Scientist: The target is the transcriptional regulator MraZ from Chloroflexota.

Target sequence: MFLGQYHHNLDEKGRLTIPARFRDALVEGAYLTLGFDRNLRLLTQADFELMAEKINHLSMTDPDIRQLRRLIFANASEVQLDRLGRTLIPQFLREFCGLESEAVIVGVGEAIEIWSPAAWTEQENLIQDAEGNAQRYAELDLSI

Starting minibinder: SIEEGLRELQRAFNSFLRRYLAGERSPDPAEVARAESLLRRLGERLAGDGSAAARQARRWRAKYRDLIRVLLRLMRSS

Folding the sequences together gives this model.
């Protein structure tokens, strides 16, 4: 379970320090992929395999299913933490998401999201929209 | 704005994906037309802009375009 938000810097090689409380889940390896919200997702191996299985149950004889899988998974990169708890964010993923010297690392339960500060600020502004927030939370009805 | 256009495309893609995974096979023509219009307008706005922000926006626009197109083909072919 990944929770909270953290503001960390990337070094000149593109290494990002992962929050200490997230590191134990990532020791055996992790996958970094493009998220759907103009961010990155950092997944444990188990959670990456679960996401891949959801798509794998679709027919592989359908060329459009194969293309969908390529569009979703082709940018994934297996990553590991170094001795200092850092992971290298490949340059093409940094360019895709606008990561330069700083990142916002957000725990969202089953995954870690990595955002540029500008993209995260925009996401926070959407969350703080009082009119839209009331409607979105009412529709979710967290009390069930 | 460029950011607003990308956000609208992101929402359109997520909506089409969620509906496809839930079994929907008849996409709403108004939503399809809206997504196509968003793609066109954003592409026109980005044309000729050489900034780093515009290059990044083109990458995401292309990604959402390709994902939306493949999802629409999947919905229509079943």
């Amino acid at each position: 379970m990944f929770l909270g938000q953290y503001h960390h810097n990337l070094d000149e090689k593109g290494r990002l320090t992962i929050p200490a409380r997230f590191r134990d889940a990532l020791v055996e390896g992790a996958y970094l992929t493009l998220g759907f919200d103009r961010n990155l997702r950092l997944l444990t191996q188990a959670d990456f395999e679960l996401m891949a299985e959801k798509i794998n149950h679709l027919s592989m004889t359908d060329p459009d299913i194969r293309q969908l899988r390529r569009l979703i998974f082709a940018n994934a990169s297996e990553v590991q933490l170094d001795r200092l708890g850092r992971t290298l964010i490949p340059q093409f993923l940094r360019e895709f998401c606008g990561l330069e010297s700083e990142a916002v690392i957000v725990g969202v339960g089953e995954a870690i999201e990595i955002w540029s500060p500008a993209a995260w600020t925009e996401q926070e502004n959407l969350i703080q929209d009082a009119e839209g927030n009331a409607q979105r939370y009412a529709e979710l009805d967290l009390s069930i | 704005s460029i950011e607003e256009g990308l956000r609208e495309l992101q929402r359109a893609f997520n909506s089409f994906l969620r509906r496809y995974l839930a079994g929907e096979r008849s996409p709403d023509p108004a939503e399809v037309a809206r997504a196509e219009s968003l793609l066109r307008r954003l592409g026109e706005r980005l044309a000729g802009d050489g900034s780093a922000a515009a290059r990044q926006a083109r990458r995401w626009r292309a990604k959402y375009r390709d994902l939306i197109r493949v999802l629409l083909r999947l919905m229509r072919s079943s």

Colleague: All structures and binding effects here are computed predictions, not experimental measurements.

Scientist: The first trial is R59->E. In the starting design, our reference, R59 forms a salt bridge with target E95 and rests against F96. Is the variant predicted to bind worse?

Colleague: Yes, far worse, and it has no reliable bound position. Reversing the charge probably turns attraction to target E95 into repulsion.

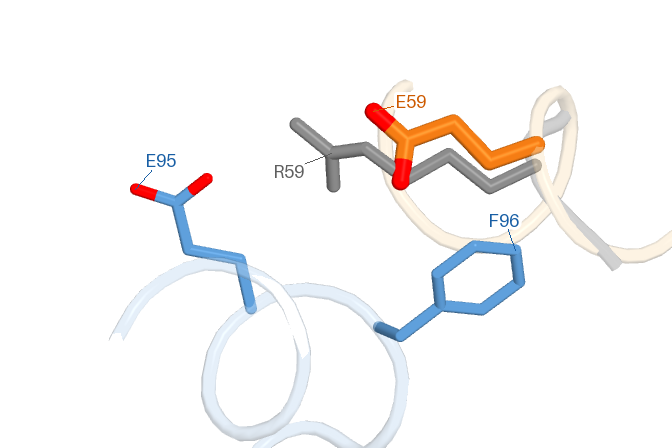
R59->E overlaid on the reference pose near target E95 and F96, with the old side chain gray, the new one orange and target residues blue. These views use one predicted model apiece and draw its polar contacts as dashes; some don't hold up in repeat predictions, and the text doesn't count them.

Scientist: Binder N14 only grazes target F36 and D37. True or false: N14->Q weakens predicted binding.

Colleague: True, and greatly. The binder's placement becomes uncertain, and such faint original contacts don't explain the loss.

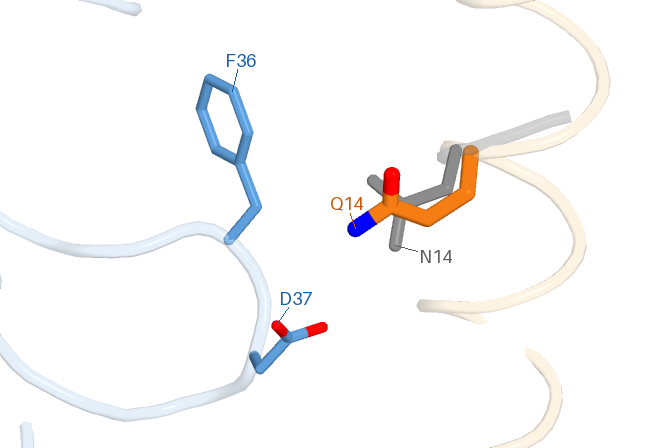
N14->Q overlaid on the reference pose, beside target F36 and D37.

Scientist: Binder Q10 hydrogen-bonds to target D37 and R38. Is modelled binding diminished by Q10->K?

Colleague: Yes, sharply, leaving no dependable arrangement. An amide both donates and accepts hydrogen bonds, which may suit this mixed-charge pair. Lysine only donates and could repel target R38.

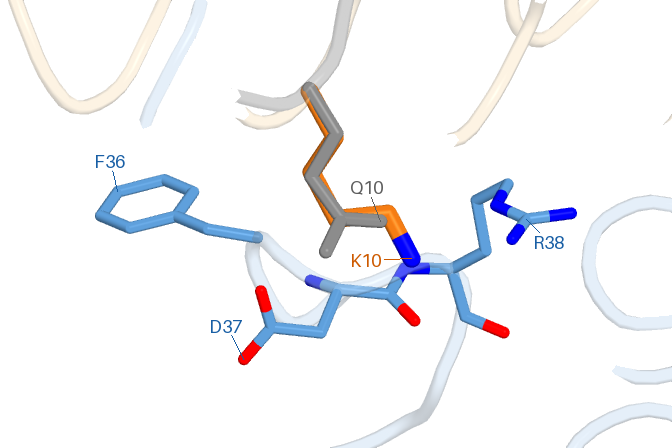
Q10->K overlaid on the reference pose, with target F36, D37 and R38.

Scientist: Binder F13 lies against target F36. With F13->L, is the prediction stronger or weaker binding?

Colleague: Weaker. The new contacts are uncertain, but leucine may cover the target's ring less well than another aromatic does.

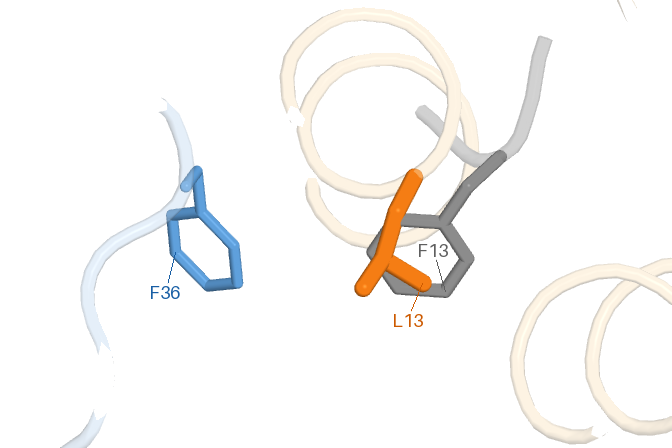
F13->L beside target F36.

Scientist: Binder Y64 hydrogen-bonds to the backbone of target F36 and leans on R38. What's the computed verdict on Y64->R?

Colleague: Unfavorable: much weaker binding, with no settled placement. Arginine removes the ring and would put a positive charge near target R38, both plausible costs.

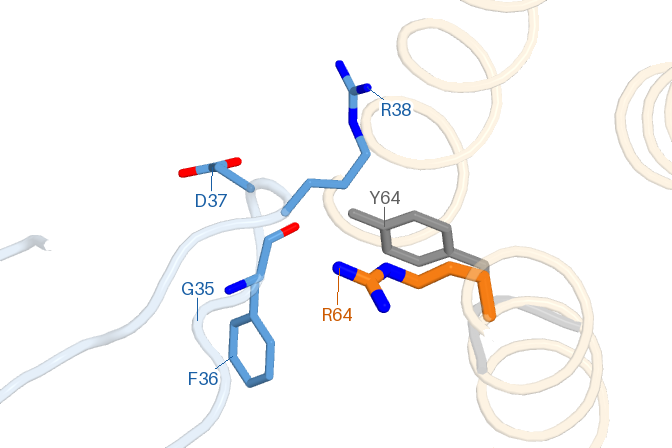
Y64->R overlaid on the reference pose, along target G35 through R38.

Scientist: Now N14->V, W60->F and L67->S together. N14 skims target F36 and D37, and L67 touches target L71. W60 sits against target L34, R38 and F96, hydrogen-bonding to the F96 backbone. Should we expect worse binding?

Colleague: Yes, worse, and the geometry is unclear. Phenylalanine lacks tryptophan's hydrogen-bond donor and serine gives up hydrophobic surface, but no single edit can be blamed.

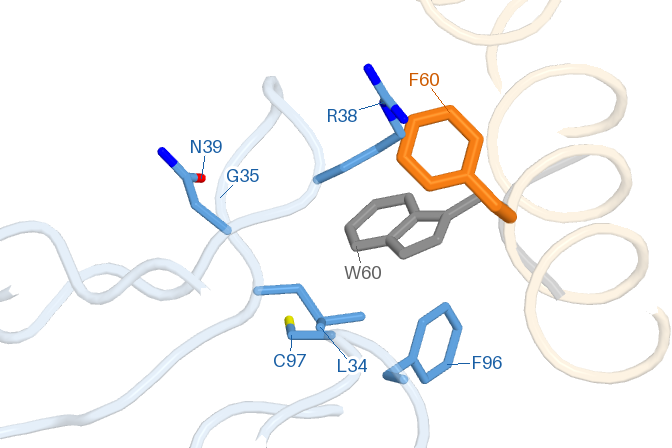
W60->F overlaid on the reference pose, near target L34, R38, F96 and C97.

Scientist: Binder V70 nestles among target D64, Q67, L68 and L71. True or false: V70->T makes a weaker binder in the model.

Colleague: True, far weaker, with no trustworthy fit. Threonine is nearly valine's size, so the likely cost is a polar hydroxyl against the target's leucines.

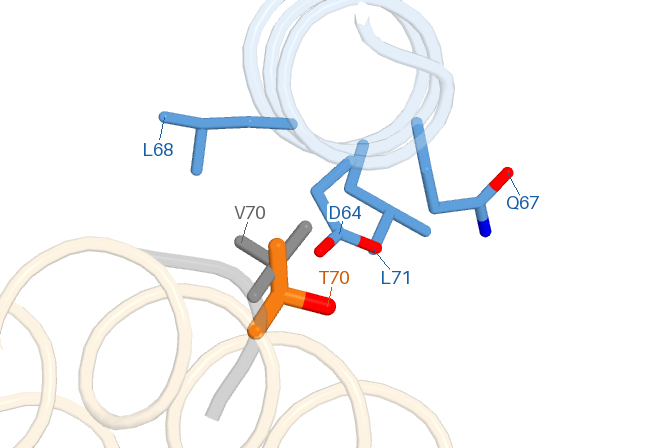
V70->T among target D64, Q67, L68 and L71.

Scientist: Next come E3->M, Y20->F and Q56->D. E3 forms a salt bridge with target R38 and touches E122, while Y20 brushes target L58 and I65. Q56 hydrogen-bonds to the target backbone at F96 and C97. Is predicted binding diminished?

Colleague: Yes, and the new contacts are unresolved. Losing the salt bridge could hurt, as could putting aspartate near backbone carbonyls, but the effects can't be separated.

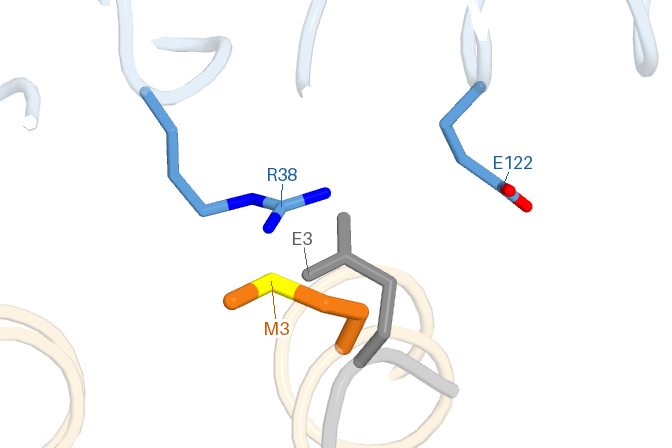
E3->M overlaid on the reference pose, with target R38 and E122.

Scientist: Take R7->K, Y64->M and R73->Y. R7 pairs with target E122 and touches L126, Y64 meets target F36 and R38, and R73 pairs with target D64. Is the modelled binder stronger or weaker?

Colleague: Much weaker, with no clear docking position. Methionine can't supply tyrosine's hydrogen bond, and Y73 can't form a salt bridge. Either may contribute, as may the lysine.

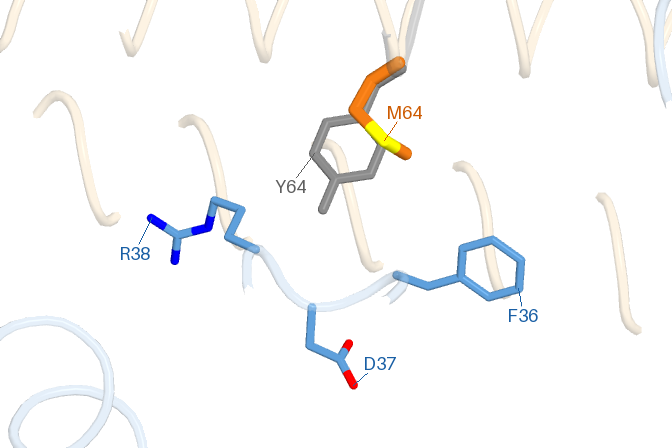
Y64->M overlaid on the reference pose, near target F36, D37 and R38.

Scientist: Binder R59 contacts target E95 and F96, W60 meets target L34, R38 and F96, and D66 touches target L71. What's the predicted verdict on R59->Y, W60->Y and D66->F together?

Colleague: Unfavorable: far weaker binding, without a convincing pose. The lost charge pair and the smaller ring at binder position 60 are possible causes. The starting design remains the reference.

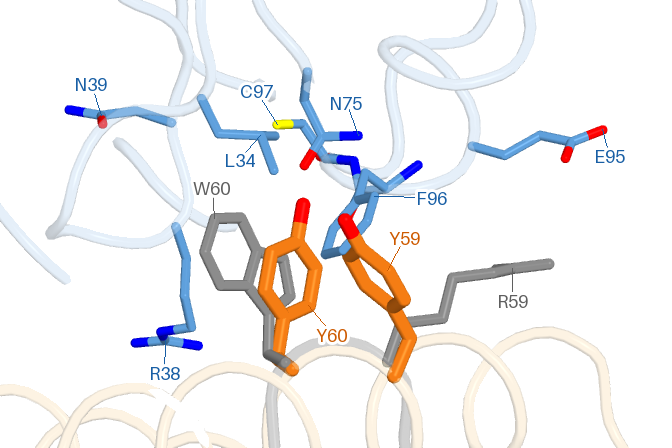
W60->Y and R59->Y overlaid on the reference pose, near target L34, R38, E95 and F96.

Scientist: Now L38->A, Q56->N and K63->Y. Binder L38 has no lasting target contact, Q56 bonds to the backbone of target F96 and C97, and K63 to that of target L71. Is this variant expected to bind worse?

Colleague: No, far better, and it becomes the reference. Y63 hydrogen-bonds to the backbone of target L34 and G35 and lies against L34 and L71. N56 keeps the bond to target F96, while A38 still makes no stable contact. Binder W60 gains target C97, L67 shifts from target L71 to F36, and E3 and R7 lose some packing. Tyrosine's ring and hydroxyl plausibly suit a hydrophobic patch edged by exposed backbone, but the credit belongs to the set.

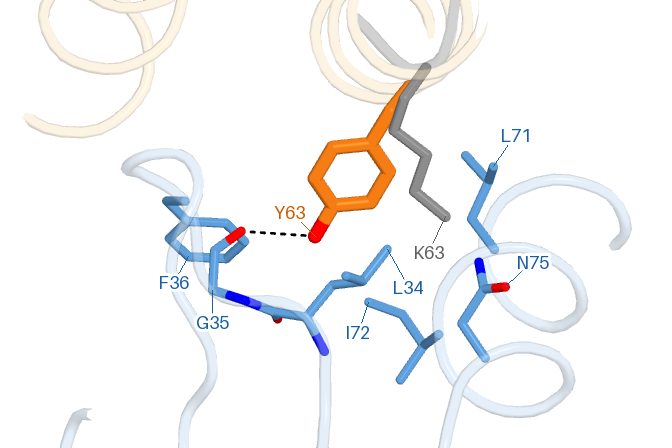
K63->Y with target L34, G35, F36 and L71.

Scientist: In this reference, binder N14 hydrogen-bonds to target D37. True or false: N14->H weakens computed binding.

Colleague: False; it barely shifts, so N14 stays. Histidine keeps that bond and adds packing and a backbone bond with target F36, while binder V70 loses target D64. Extra contacts needn't bring a net gain.

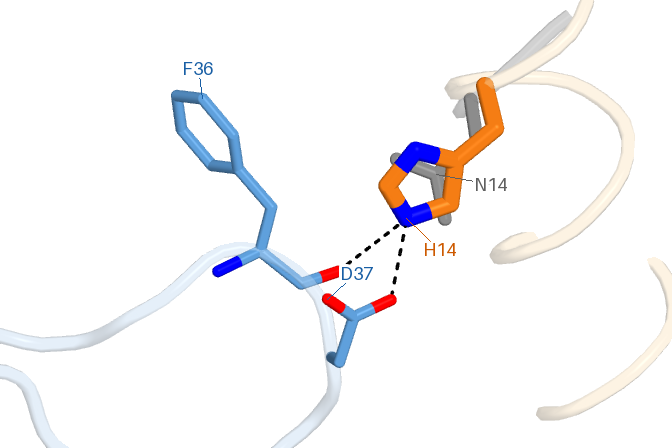
N14->H beside target F36 and D37.

Scientist: Binder D66 hydrogen-bonds to target Q67 and touches Q67 and L71. Does D66->A diminish predicted binding?

Colleague: No, it enhances it, and A66 joins the reference. Alanine rests on target L68 and binder R69 gains a salt bridge with target D64, though W60 loses target L34 and Y63 loses target L71. A small nonpolar group probably suits these leucines better than a carboxylate does.

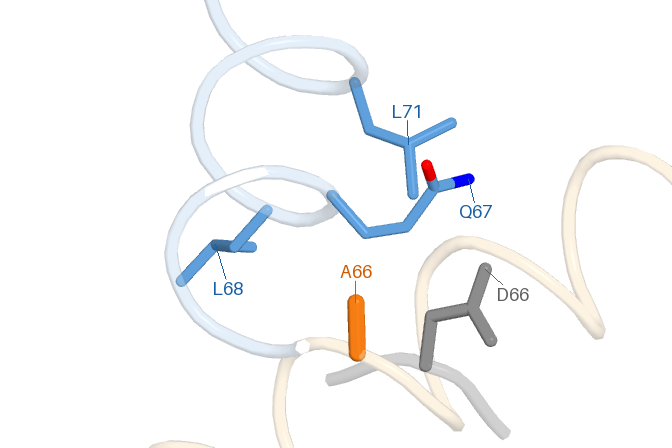
D66->A with target Q67, L68 and L71.

Scientist: With A66 in place, binder N14 still bonds to target D37. Does N14->H now give stronger or weaker modelled binding?

Colleague: Neither; it's about equal, and the reference stands. H14 bonds to target D37 and the F36 backbone. Binder R59 gains a bond to target N75 while L17 loses target F36, so the changes may cancel.

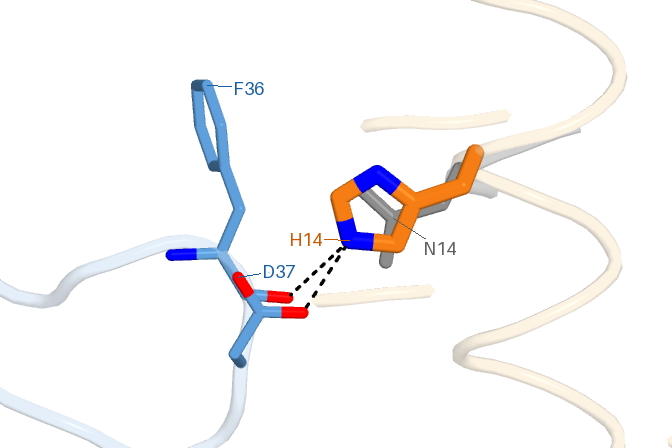
N14->H near target F36 and D37.

Scientist: Consider N14->Q, A33->E and Y63->R. N14 bonds to target D37, A33 has no persistent contact, and Y63 engages target L34 and G35. What's the computed verdict?

Colleague: Unfavorable: much weaker binding. Q14 and R63 keep their predecessors' contacts, and E33 gains none. However, binder Q10 loses its bond to target R38, L17 loses target F36, and W60 loses target C97, suggesting a looser fit. N14->Q is harmful alone in the starting design, so we can't simply blame the arginine.

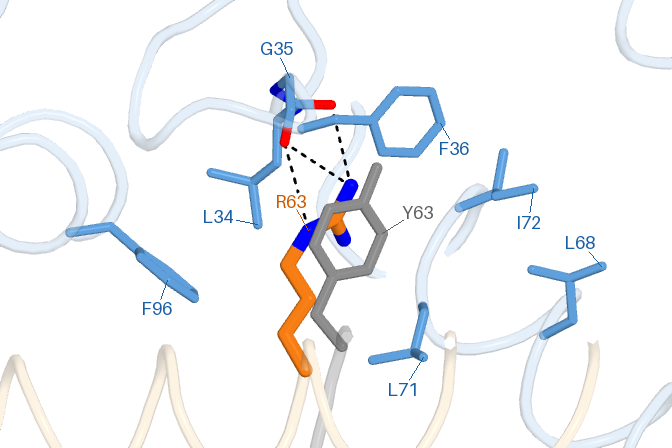
Y63->R near target L34, G35, F36 and L71.

Scientist: Now F13->Y, A62->Y and Y64->S. F13 touches target F36, A62 grazes target L71, and Y64 lies against target F36 and R38, bonding to their backbone. Is binding predicted to worsen?

Colleague: Yes, greatly. Y13 adds backbone bonds to target F36 and D37, and Y62 reaches target Q67, but S64 makes no lasting contact. Binder Q10, L17 and W60 lose the same contacts as in the previous trial. Removing Y64 is a plausible cause, though it isn't isolated here.

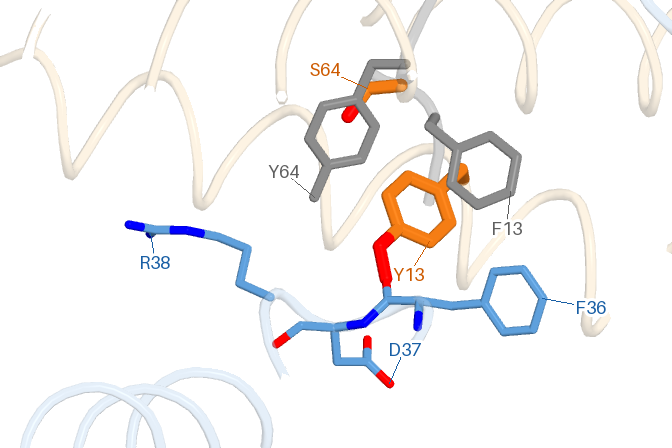
F13->Y and Y64->S with target F36, D37 and R38.

Scientist: Which design is best overall?

Colleague: The one carrying L38->A, Q56->N, K63->Y and D66->A. It's predicted to bind far better than the start, with a confidently modelled interface.

Final sequence: SIEEGLRELQRAFNSFLRRYLAGERSPDPAEVARAESALRRLGERLAGDGSAAARNARRWRAYYRALIRVLLRLMRSS

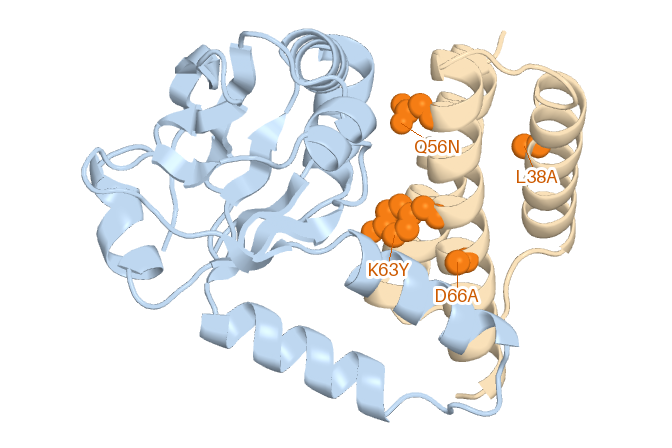
The final complex, with the target pale blue, the binder pale orange and side chains that differ from the start as orange spheres.

Scientist: So what does this target want from a binder?

Colleague: The predictions favor aromatics around the target's L34 to R38 stretch and F96. Binder F13 supplies packing, while W60, Y63 and Y64 combine packing with hydrogen bonds to target backbone. Single edits support F13 and Y64, whereas the evidence for W60, Y63 and the amide N56 comes from combined edits.

They also favor a neutral amide at binder position 10, asparagine or histidine at 14, and small nonpolar side chains at 66 and 70 against target L68. Around these, binder E3 pairs with target R38, R7 with target E122, and R69 and R73 with target D64.

The predictions argue against an acid at binder position 59 or 66, glutamine at 14, leucine at 13, a hydroxyl at 70, and positive charge at 10 or 64 beside target R38.